# Varying an antibody Fv against a DUF3040 domain-containing protein

The starting design is an antibody Fv set against a DUF3040 domain-containing protein, possibly just one domain of it. All structures here are predicted, and every binding outcome is computed from them, not measured.

Target: MEVSRVSGTDDDPRAAELRRAVARLRRDLAAHPAELPDRAIADDELAALDAMVRTGAPELHRLRRSLLLIAGALGSVSALGPALTGVRVAIDLFGSVPQGRGRE

Starting design: VH: QVQLVQSGAEVKKPGASVKVSCKAFGYTFIDYLIHWVRQAPGQGLEWVGWIFPYDGETNYAQKFQGRVTMTRDTSISTAYMELSRLRSDDTAVYYCARTLEGHHLFAIWGQGTMVTVSS VL: DIQMTQSPSSVSASVGDRVTIACRASESVGNLLNWYQQRPGKAPQLLIYAASKLQSGVPSRFSGSGSGTDFTLTINSLQPEDFATYYCQQSYKYPYTFGGGTKLEIK

This is the structural model for those sequences.
């Protein structure tokens, strides 16, 4: 199957990295064998993140809100930890210029 | 050990095409972007583009749009860069590089593939 | 495109010296600035990312600073293996762009 996608006018590397991280977490979540109580919340918020990145207008507060909901839904699932961290790191790039985040 | 191993040197005539391969070892190939960067002899570094092996999405520097095609074969963990309508100023070492998670930086580099374009 | 200007283009120094290399971006890149070392005939190697963070395995004599448009790479107590070409690179906006390089030569 040949799938070729060209990133249009949203050539922001932060957006590209977030898109990659969301895709990984969505794949891992879809493959997770156990029933998760909050799967629907995570699925909805991951779809929302994907939509925000595709439209080229992600706002930091919306990204952070989605992260909070996703982390609340999936944070106790250790198998999803690496993929969830990838999403968190990617969202943090949107706040890196200039950045004065207090947490270590 | 994470490693990128590239195909061997190529000599091409103007107007031809070249396809360079980049085989990944030691990590989950579909999880990370693969970038291509070139360096003309005695010159600096120039970004060509990236491919996301998960779904095949690409992003090319405008300079190469229309001449470069990046593909991958996930069954053998290999990325490819094809550059067409070669000219002498395409003579360069072509590198593939992988990022760190959540960062757009070139942490892991292939050994490079020399492409020489001469009459 | 964001232009990255490095200075100096070359520097001669002795083992033990302190060397500072500057990198300026034509527009703000925040802290999304990386430094690479390239020895002759070899692929570049990542030294510093996010302006100031050392990549694993990089000696502490290397340090980076700056944000926005002005960045520096500092090598304290230069060693024989540090004679190479150094490149800065911004990862804020496509196309990714590199500085022209700074060649560090032994005096």
């Amino acid at each position: 199957m040949e799938v070729s996608r060209v990133s249009g006018t949203d050539d922001d590397p932060r957006a590209a990295e977030l898109r990659r991280a969301v895709a990984r977490l969505r794949r891992d979540l879809a493959a997770h064998p156990a029933e998760l109580p909050d799967r629907a919340i995570a699925d909805d918020e991951l779809a929302a993140l994907d939509a925000m990145v595709r439209t080229g207008a992600p706002e930091l507060h919306r990204l952070r809100r989605s992260l909070l909901l996703i982390a609340g839904a999936l944070g106790s699932v250790s198998a999803l930890g690496p993929a969830l961290t990838g999403v968190r790191v990617a969202i943090d790039l949107f706040g890196s210029v200039p950045q004065g985040r207090g947490r270590e | 050990q994470v490693q990128l191993v590239q195909s061997g040197a190529e000599v091409k005539k103007p107007g031809a095409s070249v396809k360079v391969s980049c085989k990944a070892f030691g990590y989950t190939f579909i999880d990370y972007l693969i970038h291509w960067v070139r360096q003309a002899p005695g010159q600096g570094l120039e970004w060509v583009g990236w491919i996301f092996p998960y779904d095949g999405e690409t992003n090319y520097a405008q300079k190469f749009q229309g001449r470069v095609t990046m593909t991958r074969d996930t069954s053998i963990s290999t990325a490819y860069m094809e550059l067409s309508r070669l000219r002498s100023d395409d003579t360069a070492v072509y590198y593939c590089a992988r990022t760190l998670e959540g960062h757009h930086l070139f942490a892991i580099w292939g050994q490079g593939t020399m492409v020489t374009v001469s009459s | 495109d964001i232009q990255m200007t490095q200075s100096p283009s070359s520097v001669s120094a002795s083992v033990g010296d302190r060397v500072t290399i500057a990198c300026r971006a034509s527009e703000s890149v925040g802290n999304l600035l990386n430094w690479y070392q390239q020895r002759p005939g070899k692929a570049p190697q990542l030294l510093i990312y996010a302006a100031s963070k050392l990549q694993s395995g990089v000696p502490s004599r290397f340090s980076g600073s700056g944000s926005g448009t002005d960045f520096t790479l500092t090598i304290n107590s230069l060693q024989p293996e540090d004679f190479a070409t150094y490149y800065c690179q911004q990862s804020y906006k496509y196309p990714y762009t590199f500085g022209g390089g700074t060649k560090l030569e032994i005096k």

Numbering is sequential along each chain. The heavy chain meets an arginine-rich target helix: heavy D31 forms salt bridges with target R24 and R27, heavy E101 pairs with R24, and heavy L33 and F52 lie against R20. Heavy H104 and light Y94 and Y96 gather around target P13. Each variant is made from, and compared with, the best design so far, called the incumbent.

## Heavy F to T at position 52

Heavy F52, in CDR-H2, rests against target R20 and A23. With threonine here, the variant underperforms in silico. It has no reliable pose, but a short, neutral side chain may give up the ring's packing and offer R20 little in return.

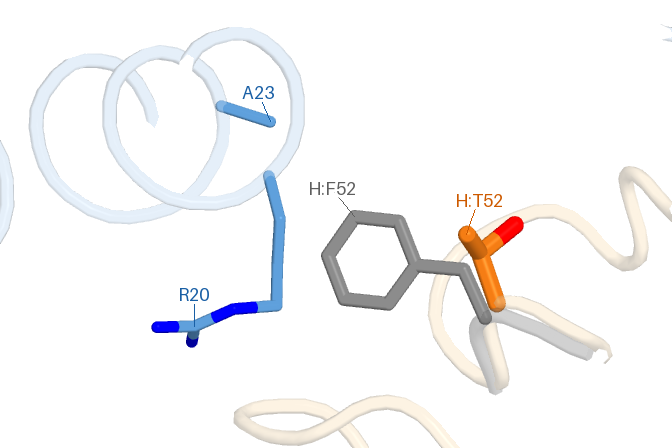
Heavy F to T at position 52 near target R20 and A23, with the old side chain gray, the new one orange and target residues blue. The close-ups each come from a single predicted structure, whose polar contacts are dashed; the description keeps to bonds found in a majority of the models.

## Light Y to G at position 94

Light Y94, in CDR-L3, contacts target D11 and P13. The predicted effect of glycine is negative. The new contacts are uncertain, though losing the ring against P13 is a plausible cost.

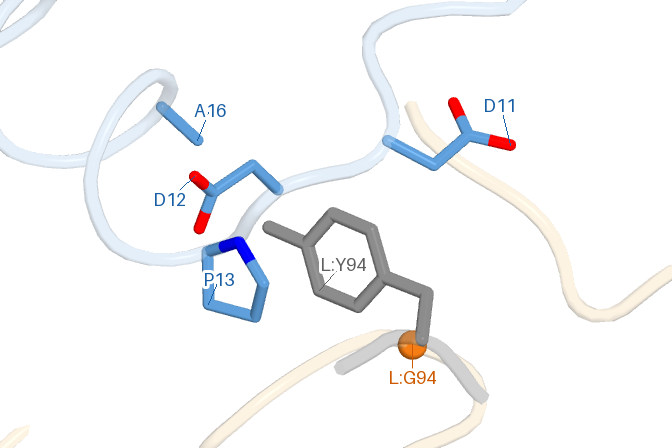
Light Y to G at position 94, overlaid on the incumbent's pose near target D11 and P13.

## Heavy E to Y at position 101

Tyrosine replaces heavy E101 of CDR-H3, which pairs with target R24 and touches G86. The result is a predicted loss. The variant cannot be placed with confidence; a bulky ring may fit poorly beside these residues.

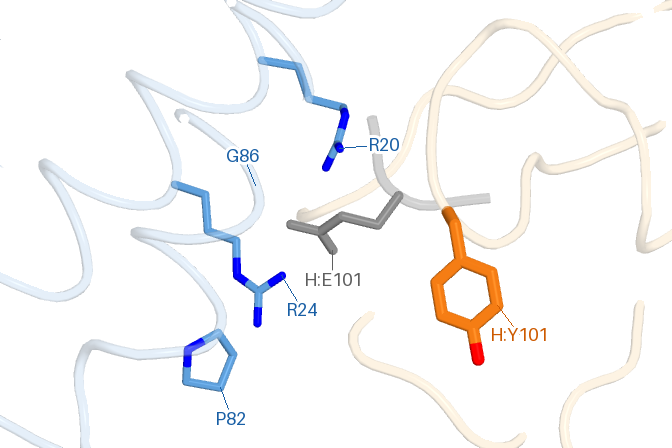
Heavy E to Y at position 101, overlaid near target R24 and G86.

## Heavy I to D at position 30, Y to A at position 54 and G to N at position 102

Before these mutations, heavy I30 touches target R27, heavy Y54 touches A23 and R27, and the backbone of heavy G102 hydrogen-bonds to target E17. The combination is a poorer predicted binder. Its pose is unresolved, and no single mutation can take the blame.

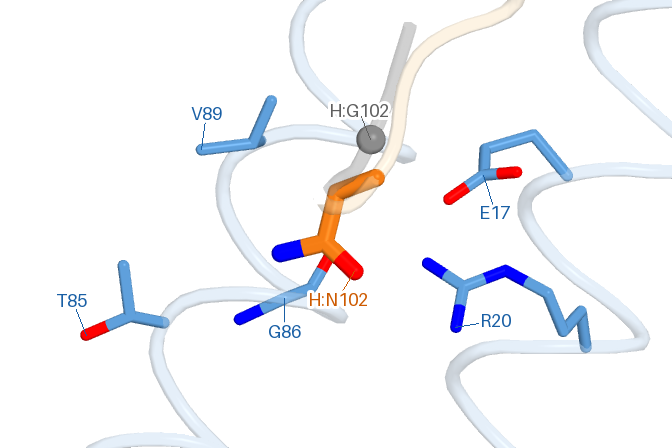
Heavy G to N at position 102, overlaid near target E17, R20 and V89.

## Light Y to W at position 94

Tryptophan enlarges the ring that light Y94 presents to target D11 and P13. This variant is predicted to bind worse. Its placement is doubtful, but aromatic character alone seems insufficient here.

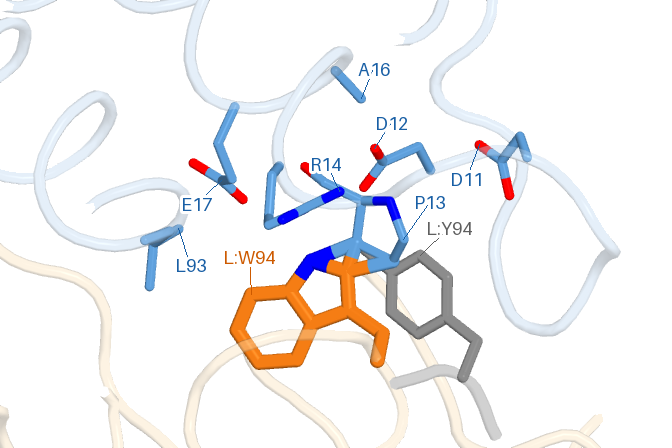
Light Y to W at position 94 near target D11, D12 and P13.

## Light Y to D at position 94

Aspartate puts a short acid where light Y94 meets target D11 and P13. It underperforms in silico. No dependable pose emerges, though lost packing and repulsion from target D11 and D12 could both contribute.

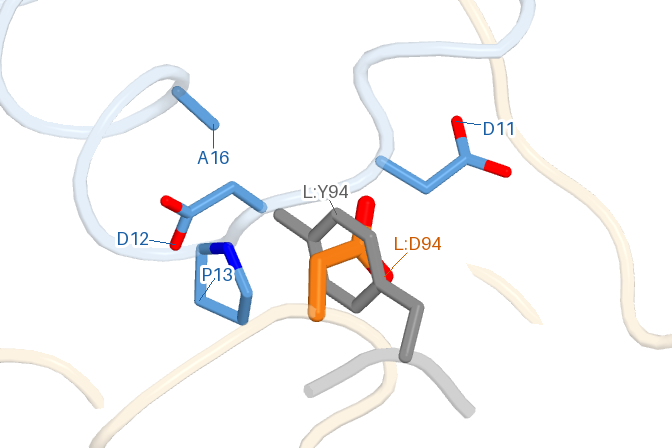
Light Y to D at position 94, overlaid near target D11, D12 and P13.

## Heavy G to K at position 56, light N to S at position 31 and light Y to D at position 94

Heavy G56 only grazes target S4 and R5, light N31 brushes target S96, and light Y94 lies against D11 and P13. Changing all three brings a predicted loss, with uncertain geometry. Light D94 is unfavorable alone and may suffice to explain this; the other mutations are not tested separately.

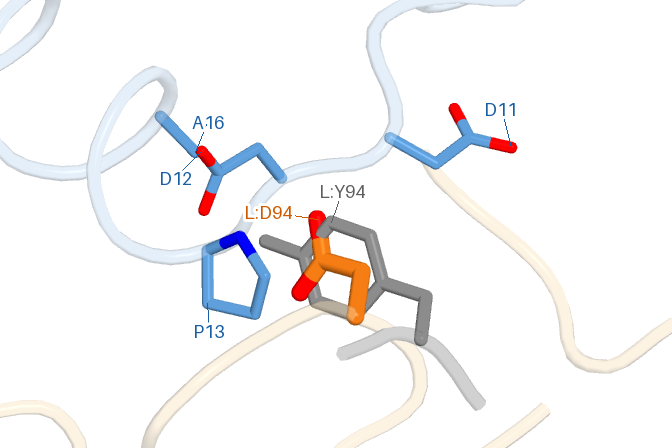
Light Y to D at position 94 in the combined variant, overlaid near target D11 and P13.

## Light Y to V at position 94

Valine offers a small, branched hydrophobe in place of the light Y94 ring at target D11 and P13. The predicted effect is negative, and the pose is unsettled. Together with glycine, tryptophan and aspartate, this suggests that tyrosine's particular shape, and perhaps its hydroxyl, suits the site.

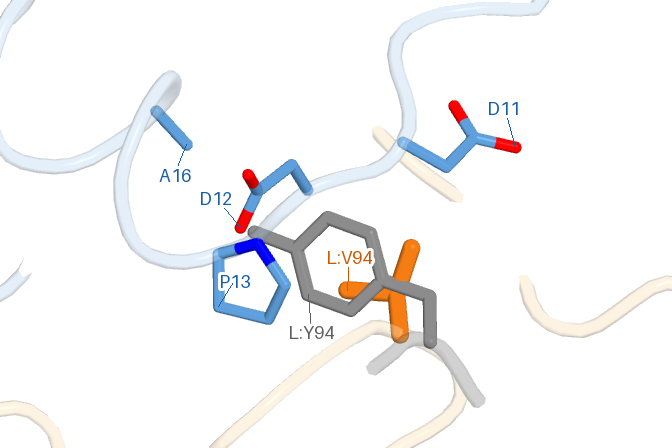
Light Y to V at position 94, overlaid near target D11 and P13.

## Heavy E to D at position 101

Aspartate keeps the charge of heavy E101 but shortens its reach toward target R24 and G86. The variant is a poorer predicted binder. Without a trustworthy pose, one can only infer that reach may matter in the starting design's arrangement.

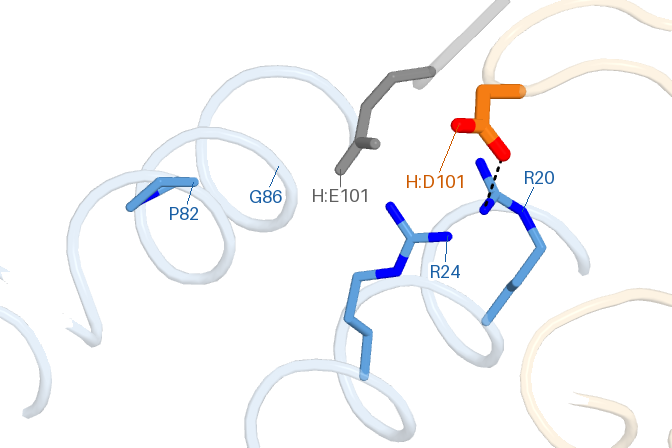
Heavy E to D at position 101 near target R20, R24 and G86.

## Heavy L to A at position 33

Heavy L33, in CDR-H1, lies against target R20. Trimmed to alanine, it gives a variant that outperforms in silico and becomes the incumbent.

Heavy A33 still touches R20, while the backbone hydrogen bond from heavy D31 to R20 disappears. The contacts do not explain the gain, but the smaller side chain may give the long arginine more room.

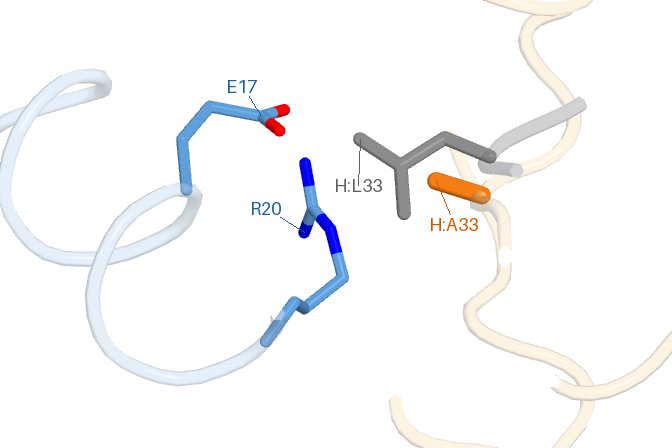
Heavy L to A at position 33 near target E17 and R20.

## Heavy D to Q at position 31

Heavy D31 sits against target R24 and forms salt bridges with both R24 and R27. Glutamine brings a large predicted loss. The new pose is unreliable, but a neutral amide cannot replace those charge pairs, which is the likely cause.

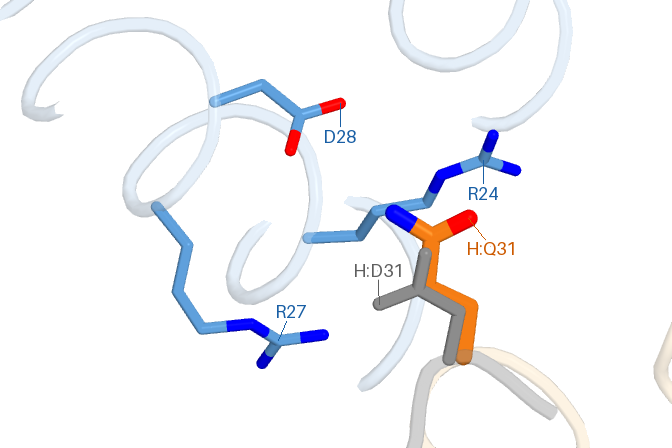
Heavy D to Q at position 31, overlaid near target R24, R27 and D28.

## Heavy H to I at position 104

In the incumbent, heavy H104 hydrogen-bonds to the backbone of target P13 and R14 and contacts both, along with E17 and L93. With isoleucine, the design is predicted to bind far better, and the mutation is carried forward.

The pose shifts, and heavy I104 touches the same residues without the hydrogen bonds. Either hydrophobic packing suits this patch, or removing histidine lets the Fv settle more favorably.

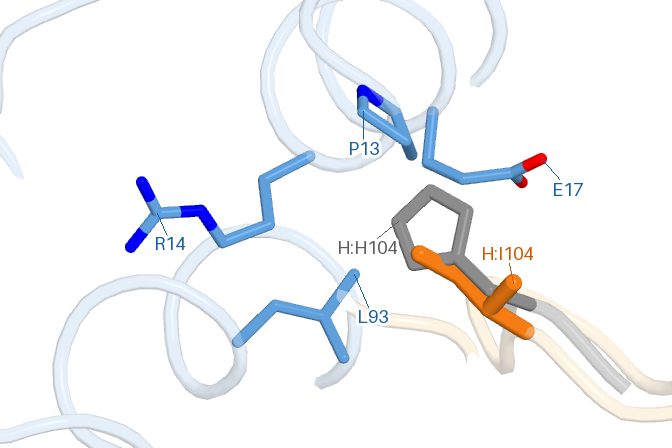
Heavy H to I at position 104 near target P13, R14, E17 and L93.

## Heavy I to G at position 104

Glycine removes the side chain with which heavy I104 meets target P13, R14, E17 and L93. Predicted binding is about unchanged, so the incumbent keeps isoleucine.

Heavy G104 only skims E17, and heavy E101 loses a contact with target P82. Since glycine does about as well, the earlier gain probably owes more to removing histidine than to isoleucine's packing.

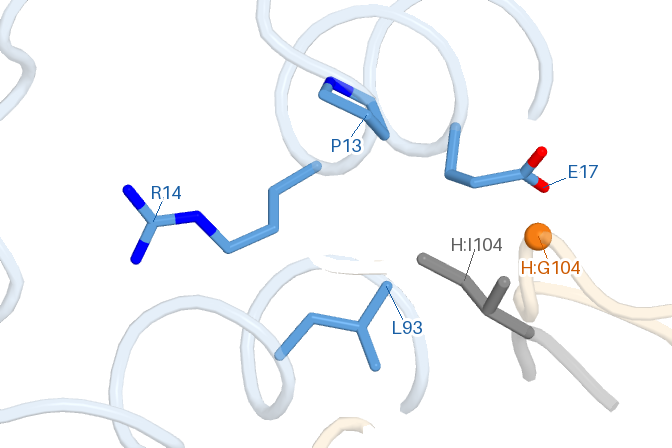
Heavy I to G at position 104 near target P13, R14, E17 and L93.

## Light Y to L at position 96

Light Y96, in CDR-L3, leans on target P13. Leucine yields a predicted gain and joins the incumbent.

Light L96 retains the P13 contact, while heavy E101 loses its contact with target P82. A smaller aliphatic group may fit the proline more comfortably, although the contacts alone do not show why.

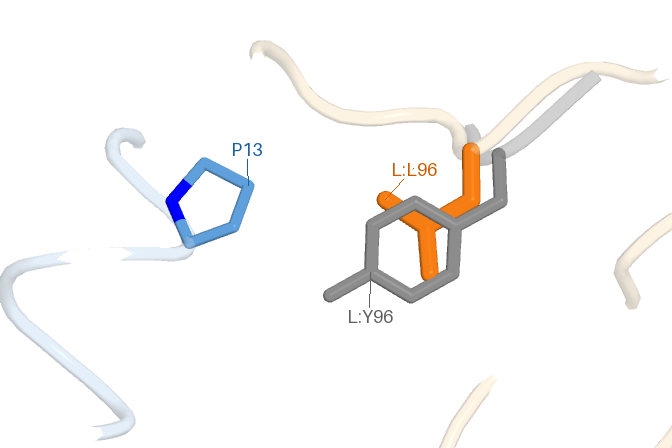
Light Y to L at position 96 beside target P13.

## Heavy F to D at position 52, heavy E to D at position 101 and light S to V at position 91

Heavy F52 now rests on target R20, heavy E101 pairs with R24 and touches G86, and light S91 scarcely reaches target P13. The combined variant is a better predicted binder, and all three mutations are kept.

Heavy D52 forms a salt bridge with R20, heavy D101 keeps the bridge to R24 but not the G86 contact, and light V91 remains marginal at P13. Heavy I104 loses its contact with target R14. The new charge pair, which threonine could not supply, is a plausible contributor, but no variant isolates it. Heavy D101 alone is unfavorable in the starting design, so its cost may be either offset or absent here.

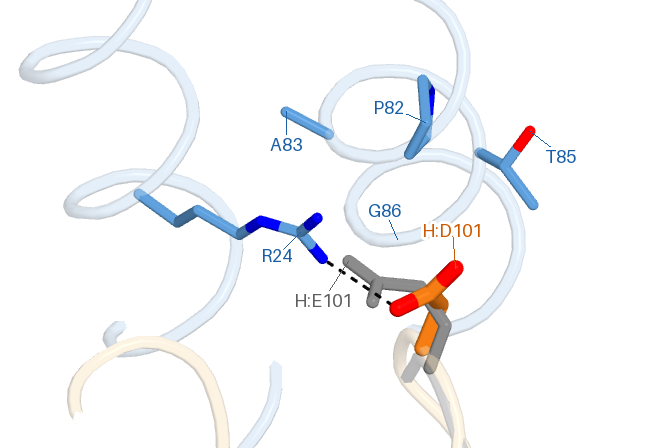
Heavy E to D at position 101 in the combined variant, near target R24, P82 and G86.

## Heavy D to S at position 101

Serine removes the charge with which heavy D101 pairs with target R24. The predicted effect is roughly neutral, and aspartate stays.

Heavy S101 hydrogen-bonds to R24. Elsewhere, heavy E57 gains a salt bridge with target R5, and heavy N59 a hydrogen bond to target D11. These contacts may compensate for the lost charge pair.

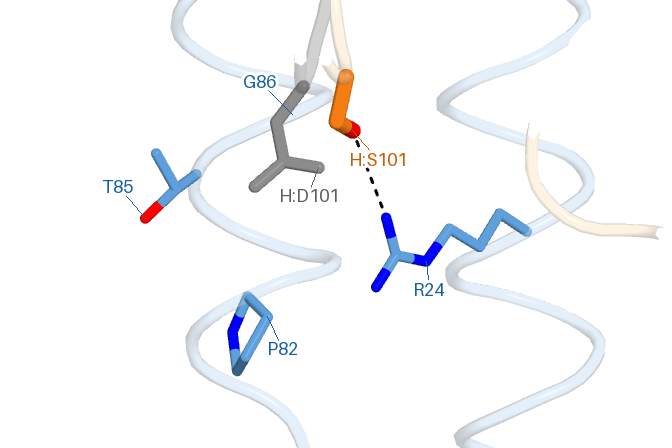
Heavy D to S at position 101 near target R24, P82 and T85.

## The final design

The best design carries heavy A33, D52, D101 and I104 with light V91 and L96. It is predicted to bind far better than the start, and its interface is modelled with confidence.

Final design: VH: QVQLVQSGAEVKKPGASVKVSCKAFGYTFIDYAIHWVRQAPGQGLEWVGWIDPYDGETNYAQKFQGRVTMTRDTSISTAYMELSRLRSDDTAVYYCARTLDGHILFAIWGQGTMVTVSS VL: DIQMTQSPSSVSASVGDRVTIACRASESVGNLLNWYQQRPGKAPQLLIYAASKLQSGVPSRFSGSGSGTDFTLTINSLQPEDFATYYCQQVYKYPLTFGGGTKLEIK

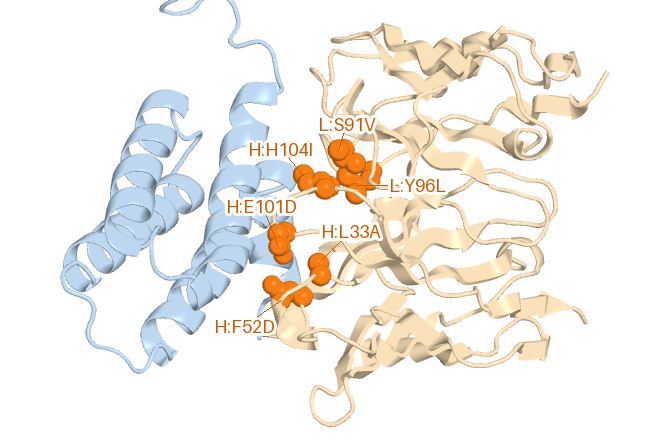
The whole final complex, with the target pale blue, the binder pale orange and side chains that differ from the start as orange spheres.

## What this target wants from a binder

The predictions favor acids facing the target's arginine-rich helix. Heavy D31, bridging R24 and R27, has the clearest support, despite lying near target D28. Heavy D52 pairs with R20, though its evidence comes only from a combination. Heavy position 101 favors a polar partner for R24, with aspartate and serine comparable in the final setting.

Around target P13, the predictions favor tyrosine at light position 94 and leucine at light position 96. Smaller side chains can serve well: alanine is preferred to leucine at heavy position 33, and glycine roughly matches isoleucine at heavy position 104. Further modelled contacts, not tested individually, join heavy Y54 to target R27, heavy H103 to target V89, light N31 and L32 to target S96, and light Y92 to target V97.

The predictions argue against neutralizing heavy D31, replacing light Y94 or retaining heavy H104. At least in the starting design, they also disfavor threonine at heavy position 52 and a lone change to tyrosine or aspartate at heavy position 101.